# Swapping residues in a nanobody against a ParB-like nuclease

The target is a ParB-like nuclease family protein from Pseudomonadota.

Target sequence: MNLRPQYHLRPSPQGLLAWDVRKLIALAAQQQVQPRWIALSEIAELDQRYWFSEPGDEPTPRAIAEHLKLVEAADTAYPILLDAEGRLMDGMHRAVKRLAQGHTDIWALQLHSTPAPDFVDADPENLPYDD

Starting nanobody, numbered sequentially along the chain: QWQLVESGGGLVQAGGSLRLSCTASGFTIRNLVLGWYRQTAGNEREWVALISELGEQYYADSVKGRFTISRDNAKNTVYLQMNSLKPEDTAVYYCTALNINSHGKRGRQYWGQGTPVTVSS

The two are predicted to dock like this:
Amino acid sequence: MNLRPQYHLRPSPQGLLAWDVRKLIALAAQQQVQPRWIALSEIAELDQRYWFSEPGDEPTPRAIAEHLKLVEAADTAYPILLDAEGRLMDGMHRAVKRLAQGHTDIWALQLHSTPAPDFVDADPENLPYDD
Amino acid sequence: QWQLVESGGGLVQAGGSLRLSCTASGFTIRNLVLGWYRQTAGNEREWVALISELGEQYYADSVKGRFTISRDNAKNTVYLQMNSLKPEDTAVYYCTALNINSHGKRGRQYWGQGTPVTVSS
Repeated sequence: MNLRPQYHLRPSPQGLLAWDVRKLIALAAQQQVQPRWIALSEIAELDQRYWFSEPGDEPTPRAIAEHLKLVEAADTAYPILLDAEGRLMDGMHRAVKRLAQGHTDIWALQLHSTPAPDFVDADPENLPYDD
Repeated sequence: QWQLVESGGGLVQAGGSLRLSCTASGFTIRNLVLGWYRQTAGNEREWVALISELGEQYYADSVKGRFTISRDNAKNTVYLQMNSLKPEDTAVYYCTALNINSHGKRGRQYWGQGTPVTVSS
């Protein structure tokens, strides 16, 4: 079962925006972005309620175990992805893994420019997914 | 079990005002993106306003300057203050909640049952 988001989503003046994460990774390669170590303290989303916000999505031991499986499977050799302003676009389980291991930094790719979204005014349930 | 329940709709004359409320039960709105969409008969829902988990407000061009979205996390409620109403604002208004940080492959959007608003000319 693939529990990793395929799209990064944001609210905006054009409604809900969506970026296909695979296209963002390809764009970083095309821009020749070099990964760099950043401090985990720079990732503001680690200190926000990132998960456990949906109806029925409570931080039960079962739900936490599901996230632990994803954290354990995460490969931190692959950098997290940040937009041009430093906001996280992909890699929260990798960030949590580094933090849980007692590290203070993480391997990151920061895009030089944040591209136009693949979709505007998106309905997440109607986006094209690779199932 | 969860619900999003809209209230505050009704009949109003053009130029008037209404305040819509949407109260969540069975979950907290504190960390969700919340919004209002509207739908007229025979058309797809269109977004009206969104408010992020951090309180950033966004509006469709057709309502900007006339509508204000707000949230009260302590009351588990999102509001839409609608001023200077026009007949073209007539629609069923739906409250929505969205988790943009889902751990699943697909994002999720949750809807209320809707509250009708009629603006007479």

Every structure and binding outcome here is a computed prediction, with nothing measured in the laboratory.

## Y58→D

In the binder's CDR2 loop, Y58 rests against target P11, S12 and P13. Is the Y58→D mutant predicted to be a stronger or weaker binder than the parent sequence, meaning the best design so far?

Result: Much weaker in the prediction, so the swap is dropped. The mutant has no reliable binding pose. A short, charged aspartate is probably a poor substitute for a ring lying against prolines.

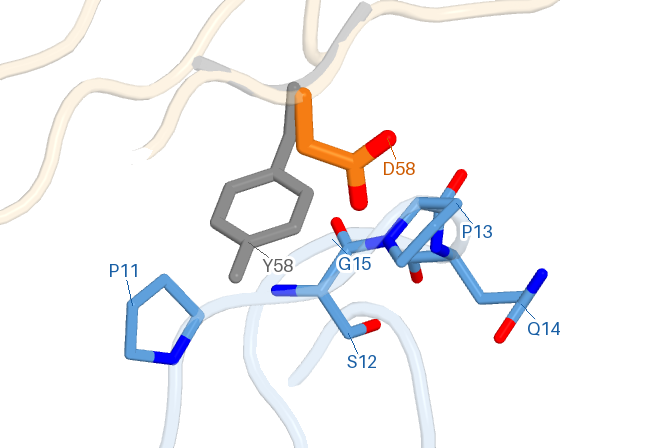
Y58→D overlaid on the parent's pose, with the old side chain gray, the new one orange and target residues P11 to G15 blue. Each close-up shows one of several predicted models, with close polar atoms joined by dashes; the discussion ignores those that don't recur across predictions.

## L50→A

Binder L50, also in CDR2, contacts target P11 and G15. With L50→A, is predicted binding tightened or loosened?

Result: Greatly loosened, by the look of the model, and L50 stays. The mutant cannot be placed with confidence. Trimming leucine to a methyl group may leave a gap in the nonpolar packing.

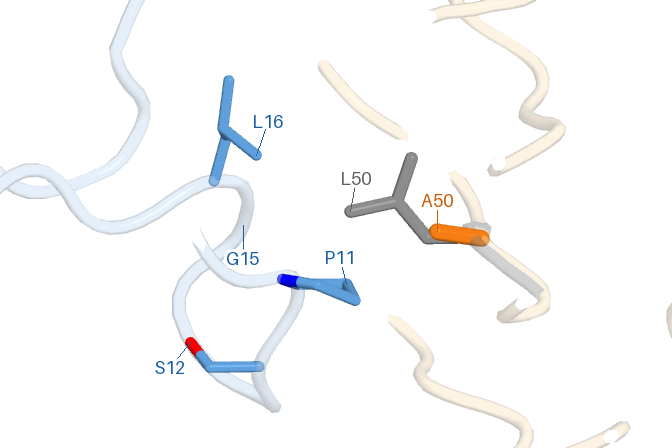
L50→A overlaid on the parent's pose, beside target P11, S12, G15 and L16.

## Y58→V

This swap puts a small hydrophobic residue where binder Y58 covers target P11 to P13. Would the Y58→V mutant be expected to bind less well than the parent sequence?

Result: Yes, far less well in the model, so Y58 remains. No dependable pose emerges. With valine and aspartate both faring badly, the likely requirement is a broad aromatic face.

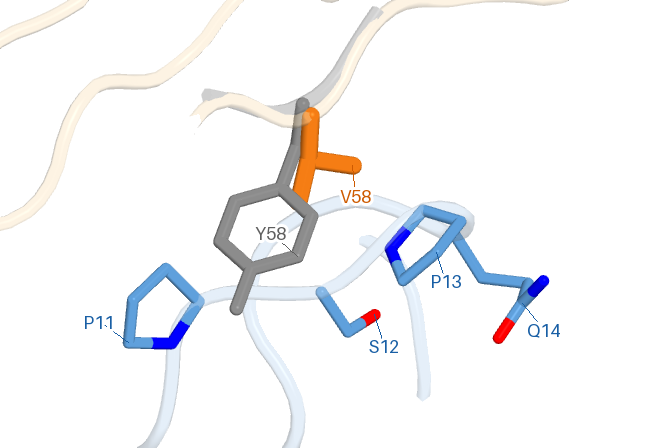
Y58→V superimposed on the parent's pose, near target P11 to Q14.

## F27→Q

In the binder's CDR1, F27 leans on target P55. Does F27→Q improve predicted binding?

Result: No, it is predicted to bind worse, and F27 is kept. The pose becomes uncertain. Flexible, polar glutamine presumably covers the proline less effectively than a flat ring.

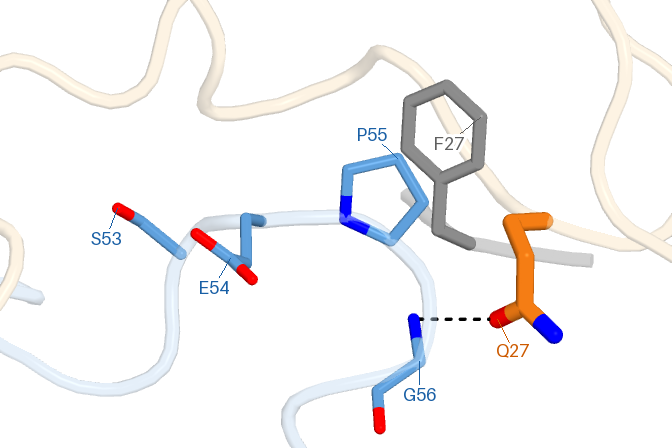
F27→Q with target S53, E54, P55 and G56.

## R108→K

Binder R108, in CDR3, lies against target E54. Is computed binding lower or higher after R108→K?

Result: Much higher in the prediction, and K108 enters the parent sequence. The lysine keeps the positive charge but only grazes target P124 and E125. These contacts do not explain so large a gain.

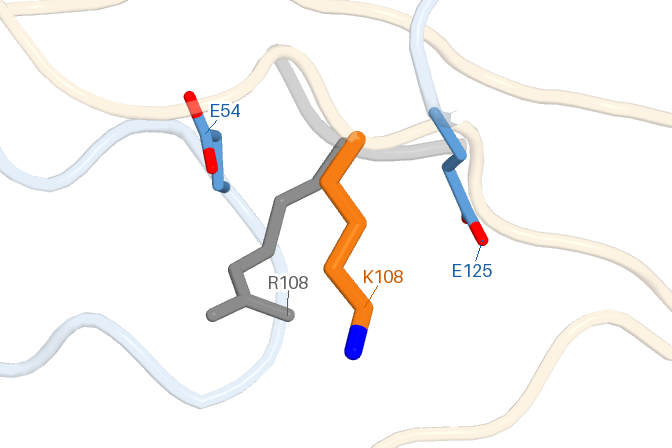
R108→K with target E54 and E125.

## S52→W

In the binder's CDR2, S52 just brushes target P11. Is the S52→W mutant modelled as a stronger or weaker binder than the parent sequence?

Result: Far weaker as modelled, so S52 stays. No trustworthy pose is found. Tryptophan may be too bulky for a spot where other binder residues already surround target P11.

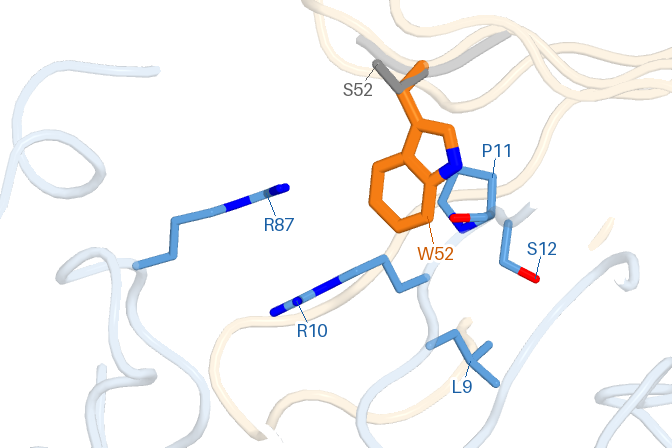
S52→W overlaid on the parent's pose, with target L9 to S12 and R87.

## G107→D

Binder G107, in CDR3, hydrogen-bonds through its backbone to target Y129. Does G107→D tighten or loosen predicted binding?

Result: It loosens in the model, and the swap is discarded. D107 has no stable target contact, and hydrogen bonds from binder R106 to the target L127 backbone and binder Y110 to target E54 disappear. New salt bridges from binder R45 to target D123 and E125 apparently fail to compensate. A negative charge may be unwelcome beside the target's acidic tail.

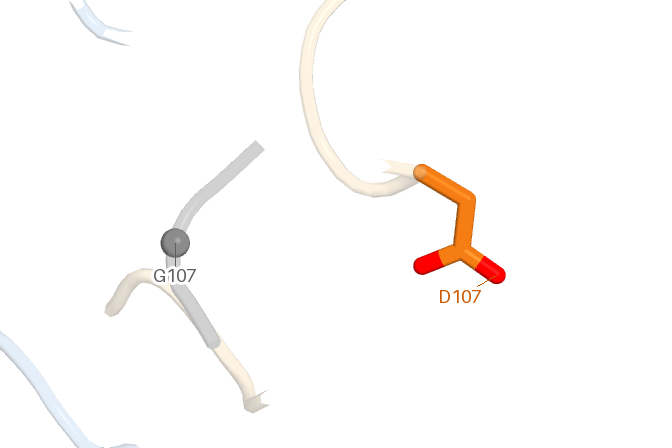
G107→D with the parent laid onto the mutant's pose and no target residue within drawing range.

## K105→R

In the binder's CDR3, K105 makes only glancing contact with target Y129. Would the K105→R mutant be predicted to bind less well than the parent sequence?

Result: No, about as well in the prediction, and K105 is retained. The arginine forms a salt bridge with target D57, while binder R106 loses its hydrogen bond to the target L127 backbone. The two changes may cancel.

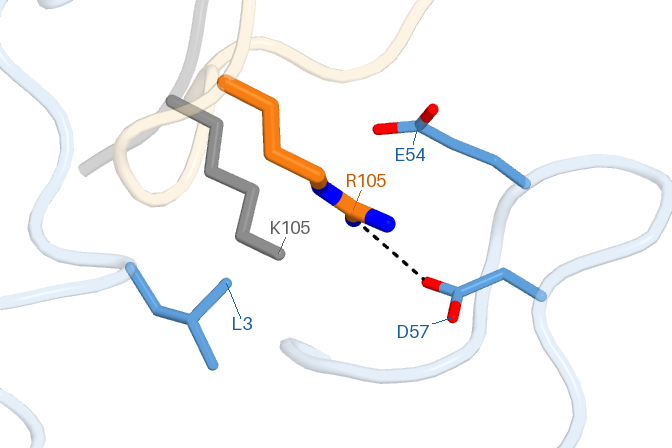
K105→R with target L3, E54 and D57.

## Y110→V

Binder Y110, at the end of CDR3, hydrogen-bonds to target E54 and lies across both E54 and P55. Does Y110→V make the modelled binding better?

Result: No, modelled binding is worse, so Y110 stays. Valine finds no lasting contact and the binder shifts. Its framework gains contacts, including a salt bridge from R45 to target E125, but binder G107 loses its bond to target Y129. The ring probably helps hold CDR3 in position.

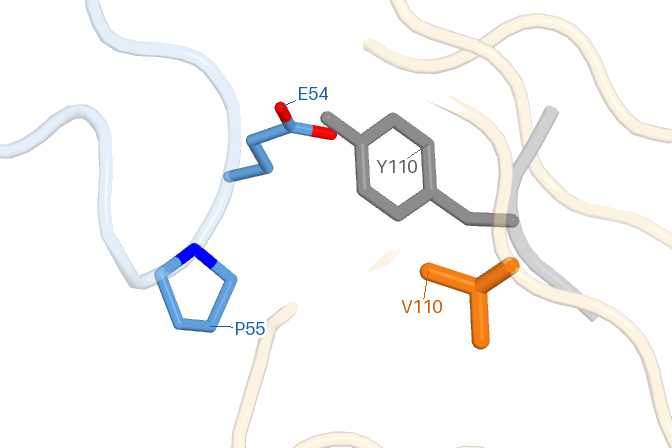
Y110→V with target E54 and P55.

## S102→P

In the binder's CDR3, S102 lightly touches target Q6, Y7 and Y129. Is predicted binding lower or higher after S102→P?

Result: Higher, as computed, and P102 joins K108 in the parent sequence. Proline merely skims target Y7, so direct contacts do not account for the gain. Its restricted backbone might steady the loop in a shape suited to the target.

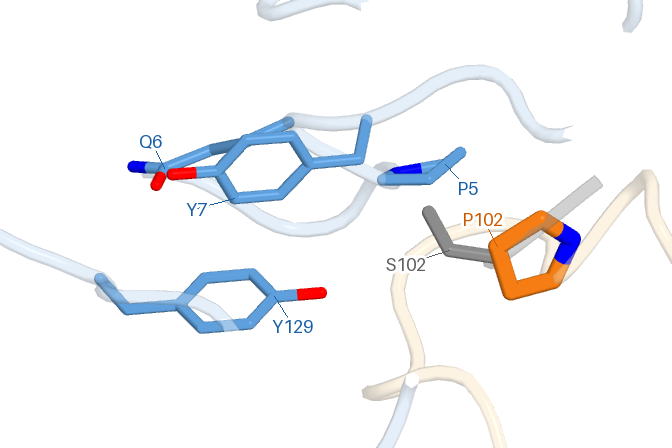
S102→P with target P5, Q6, Y7 and Y129.

## E56→W/K108→R/Y110→L

Binder E56, in CDR2, forms a salt bridge with target R87. In CDR3, binder K108 grazes target E54, P124 and E125, while binder Y110 bonds to target E54 and covers P55. Is the E56→W/K108→R/Y110→L mutant predicted to bind more strongly or more weakly than the parent sequence?

Result: Far more weakly in the model, and all three swaps are dropped. The pose is unreliable. Removing a charge pair, undoing a helpful swap and losing an aromatic ring could each contribute, but their shares cannot be separated.

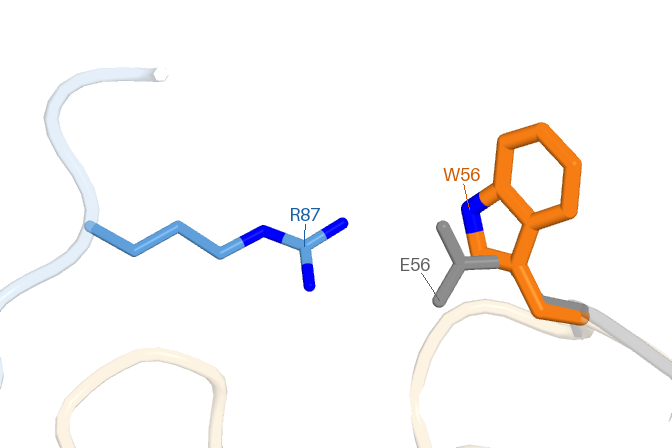
E56→W from the triple mutant, overlaid on the parent's pose beside target R87.

## L32→Y/H103→I/G104→D

Binder L32, in CDR1, sits against target S53. In CDR3, binder H103 contacts target Y50 and W51 and hydrogen-bonds to the Y50 backbone, while binder G104 scarcely reaches target R4. With L32→Y/H103→I/G104→D, is computed binding tightened or loosened?

Result: Sharply loosened, going by the prediction, and the parent sequence stands. No convincing pose remains. Added bulk, a lost hydrogen-bonding group and a new negative charge are all plausible causes, none tested alone.

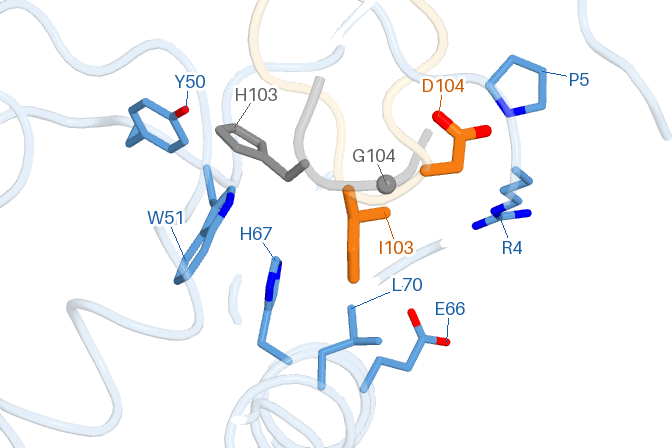
H103→I/G104→D with target residues including R4, Y50, W51 and H67.

## Y58→F/I100→V/G104→R

Binder Y58 covers target P11 to P13. In CDR3, binder I100 rests on target L9, and binder G104 grazes target R4. Would the Y58→F/I100→V/G104→R mutant be expected to bind less well than the parent sequence?

Result: No, it is predicted to bind better, and all three swaps carry forward. F58 preserves the ring's contacts, suggesting that the hydroxyl is dispensable. V100 touches target L9 and R10 and forms a backbone-to-backbone hydrogen bond with L9, while R104 makes a salt bridge with target E54.

Neighbours change partners too: binder H103 trades its hydrogen bond to target Y50 for one to D57, and binder K105 gives up a salt bridge with target D57 for a backbone bond with N2. The backbone pairing and added positive charge may both help, but no single swap can be credited.

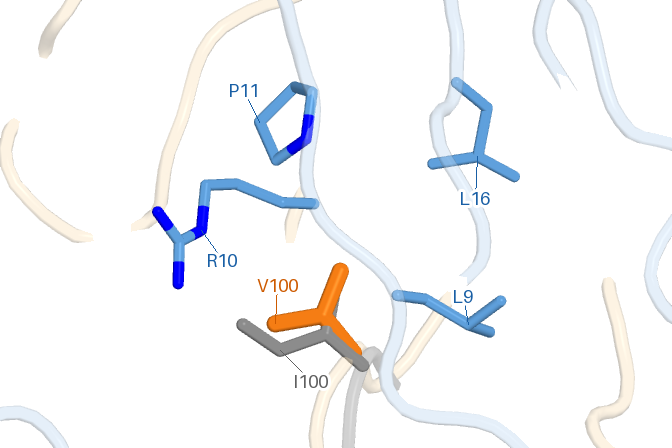
I100→V with target L9, R10, P11 and L16.

## G107→A

The backbone of binder G107 still hydrogen-bonds to target Y129. Does G107→A improve predicted binding?

Result: No, predicted binding stays about the same, and G107 is kept. Alanine preserves that bond. Binder Q109 gains contact with target P124, while binder N99 and H103 lose hydrogen bonds. A methyl group seems to fit, so aspartate's trouble probably comes from its charge or greater size.

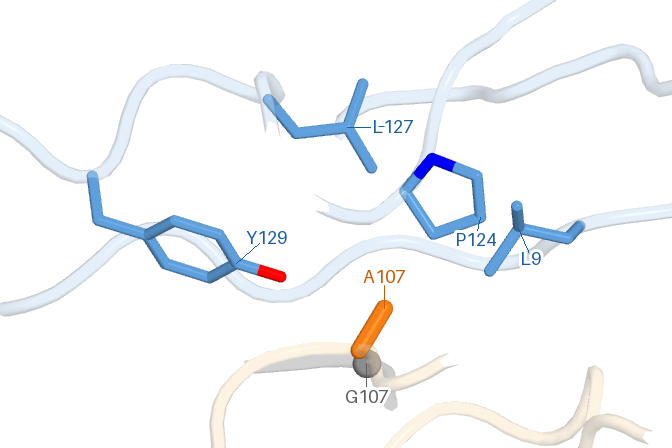
G107→A with target L9, P124, L127 and Y129.

## R106→G

In the binder's CDR3, R106 lies along target Y129 and forms a salt bridge with D131. Is modelled binding lower or higher after R106→G?

Result: Lower in the model, so R106 remains. Glycine hardly touches target Y129 and cannot form the salt bridge. Binder P102, H103 and K105 also lose contacts, although binder E56 pairs with target R87. The arginine likely anchors the loop to the acidic tail.

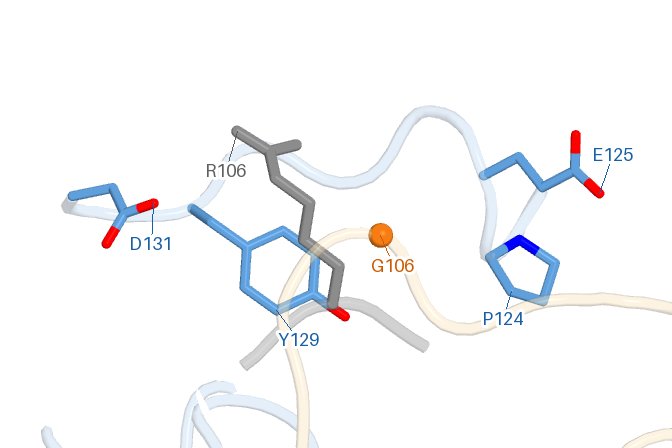
R106→G with target P124, E125, Y129 and D131.

## Y110→W

Binder Y110 spans target E54 and P55 and hydrogen-bonds to E54. Is the Y110→W mutant a stronger or weaker predicted binder than the parent sequence?

Result: Neither, about on par in the prediction, and Y110 stays. Tryptophan covers the same residues without the hydrogen bond, and binder N99 loses its bonds to target Y50 and S53. Set beside the valine mutant, this suggests that aromatic coverage matters more than the hydroxyl.

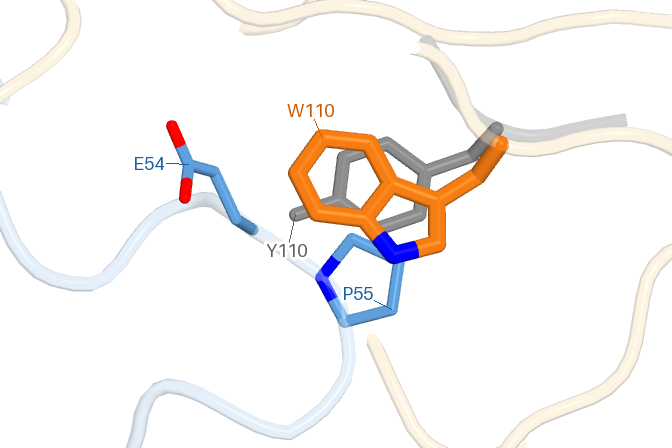
Y110→W with target E54 and P55.

## V100→F

Binder V100 nestles against target L9 and R10, its backbone hydrogen-bonded to that of L9. With V100→F, is predicted binding tightened or loosened?

Result: Greatly loosened, by the look of the model, so V100 is kept. Phenylalanine additionally reaches target P11, but the backbone bond is gone, as are hydrogen bonds made by binder N99, H103 and K105. The ring probably wedges the loop out of position.

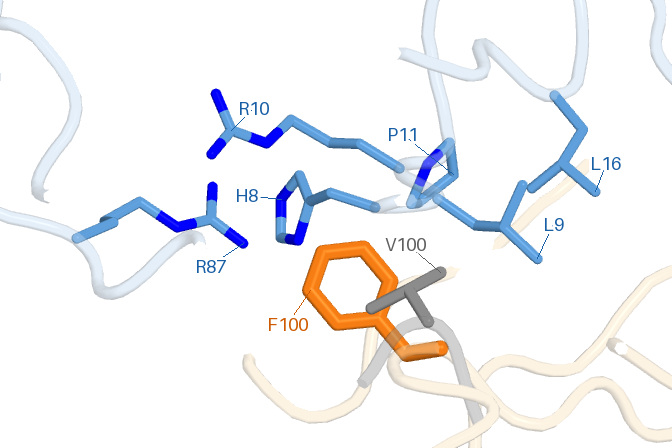
V100→F with target H8 to P11, L16 and R87.

## The design and its interface

The best design overall carries Y58→F/I100→V/S102→P/G104→R/R108→K. It is predicted to bind far better than the starting nanobody, with a confidently modelled interface.

Final sequence: QWQLVESGGGLVQAGGSLRLSCTASGFTIRNLVLGWYRQTAGNEREWVALISELGEQFYADSVKGRFTISRDNAKNTVYLQMNSLKPEDTAVYYCTALNVNPHRKRGKQYWGQGTPVTVSS

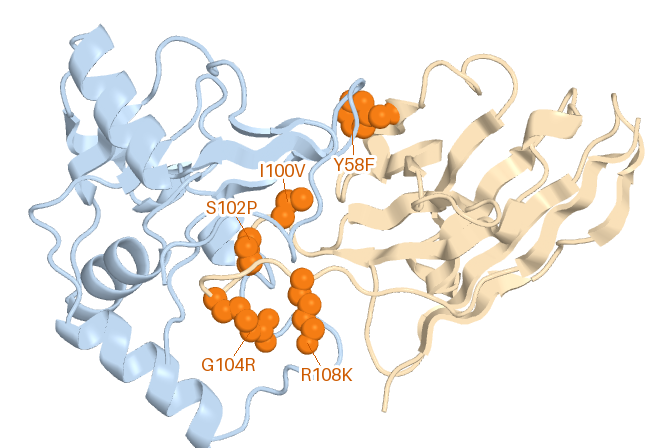
The final complex, with the target pale blue, the binder pale orange and side chains that differ from the start as orange spheres.

The predictions favor aromatic rings against the target's prolines: binder position 58 on target P11 to P13, and binder positions 27 and 110 on target P55. Around target P11, they favor keeping the binder's hydrophobic L50 and small S52.

In the binder's CDR3, they favor a modest aliphatic residue at 100 against target L9, proline at 102, glycine or alanine at 107, and lysine over arginine at 108. Positive side chains appear to suit the acidic loops, with binder R104 meeting target E54 and binder K105 and R106 meeting target D131.

The predictions disfavor replacing those rings with nonaromatic residues, cutting back binder L50 or R106, placing large rings at binder positions 52 or 100, and putting aspartate at binder position 107.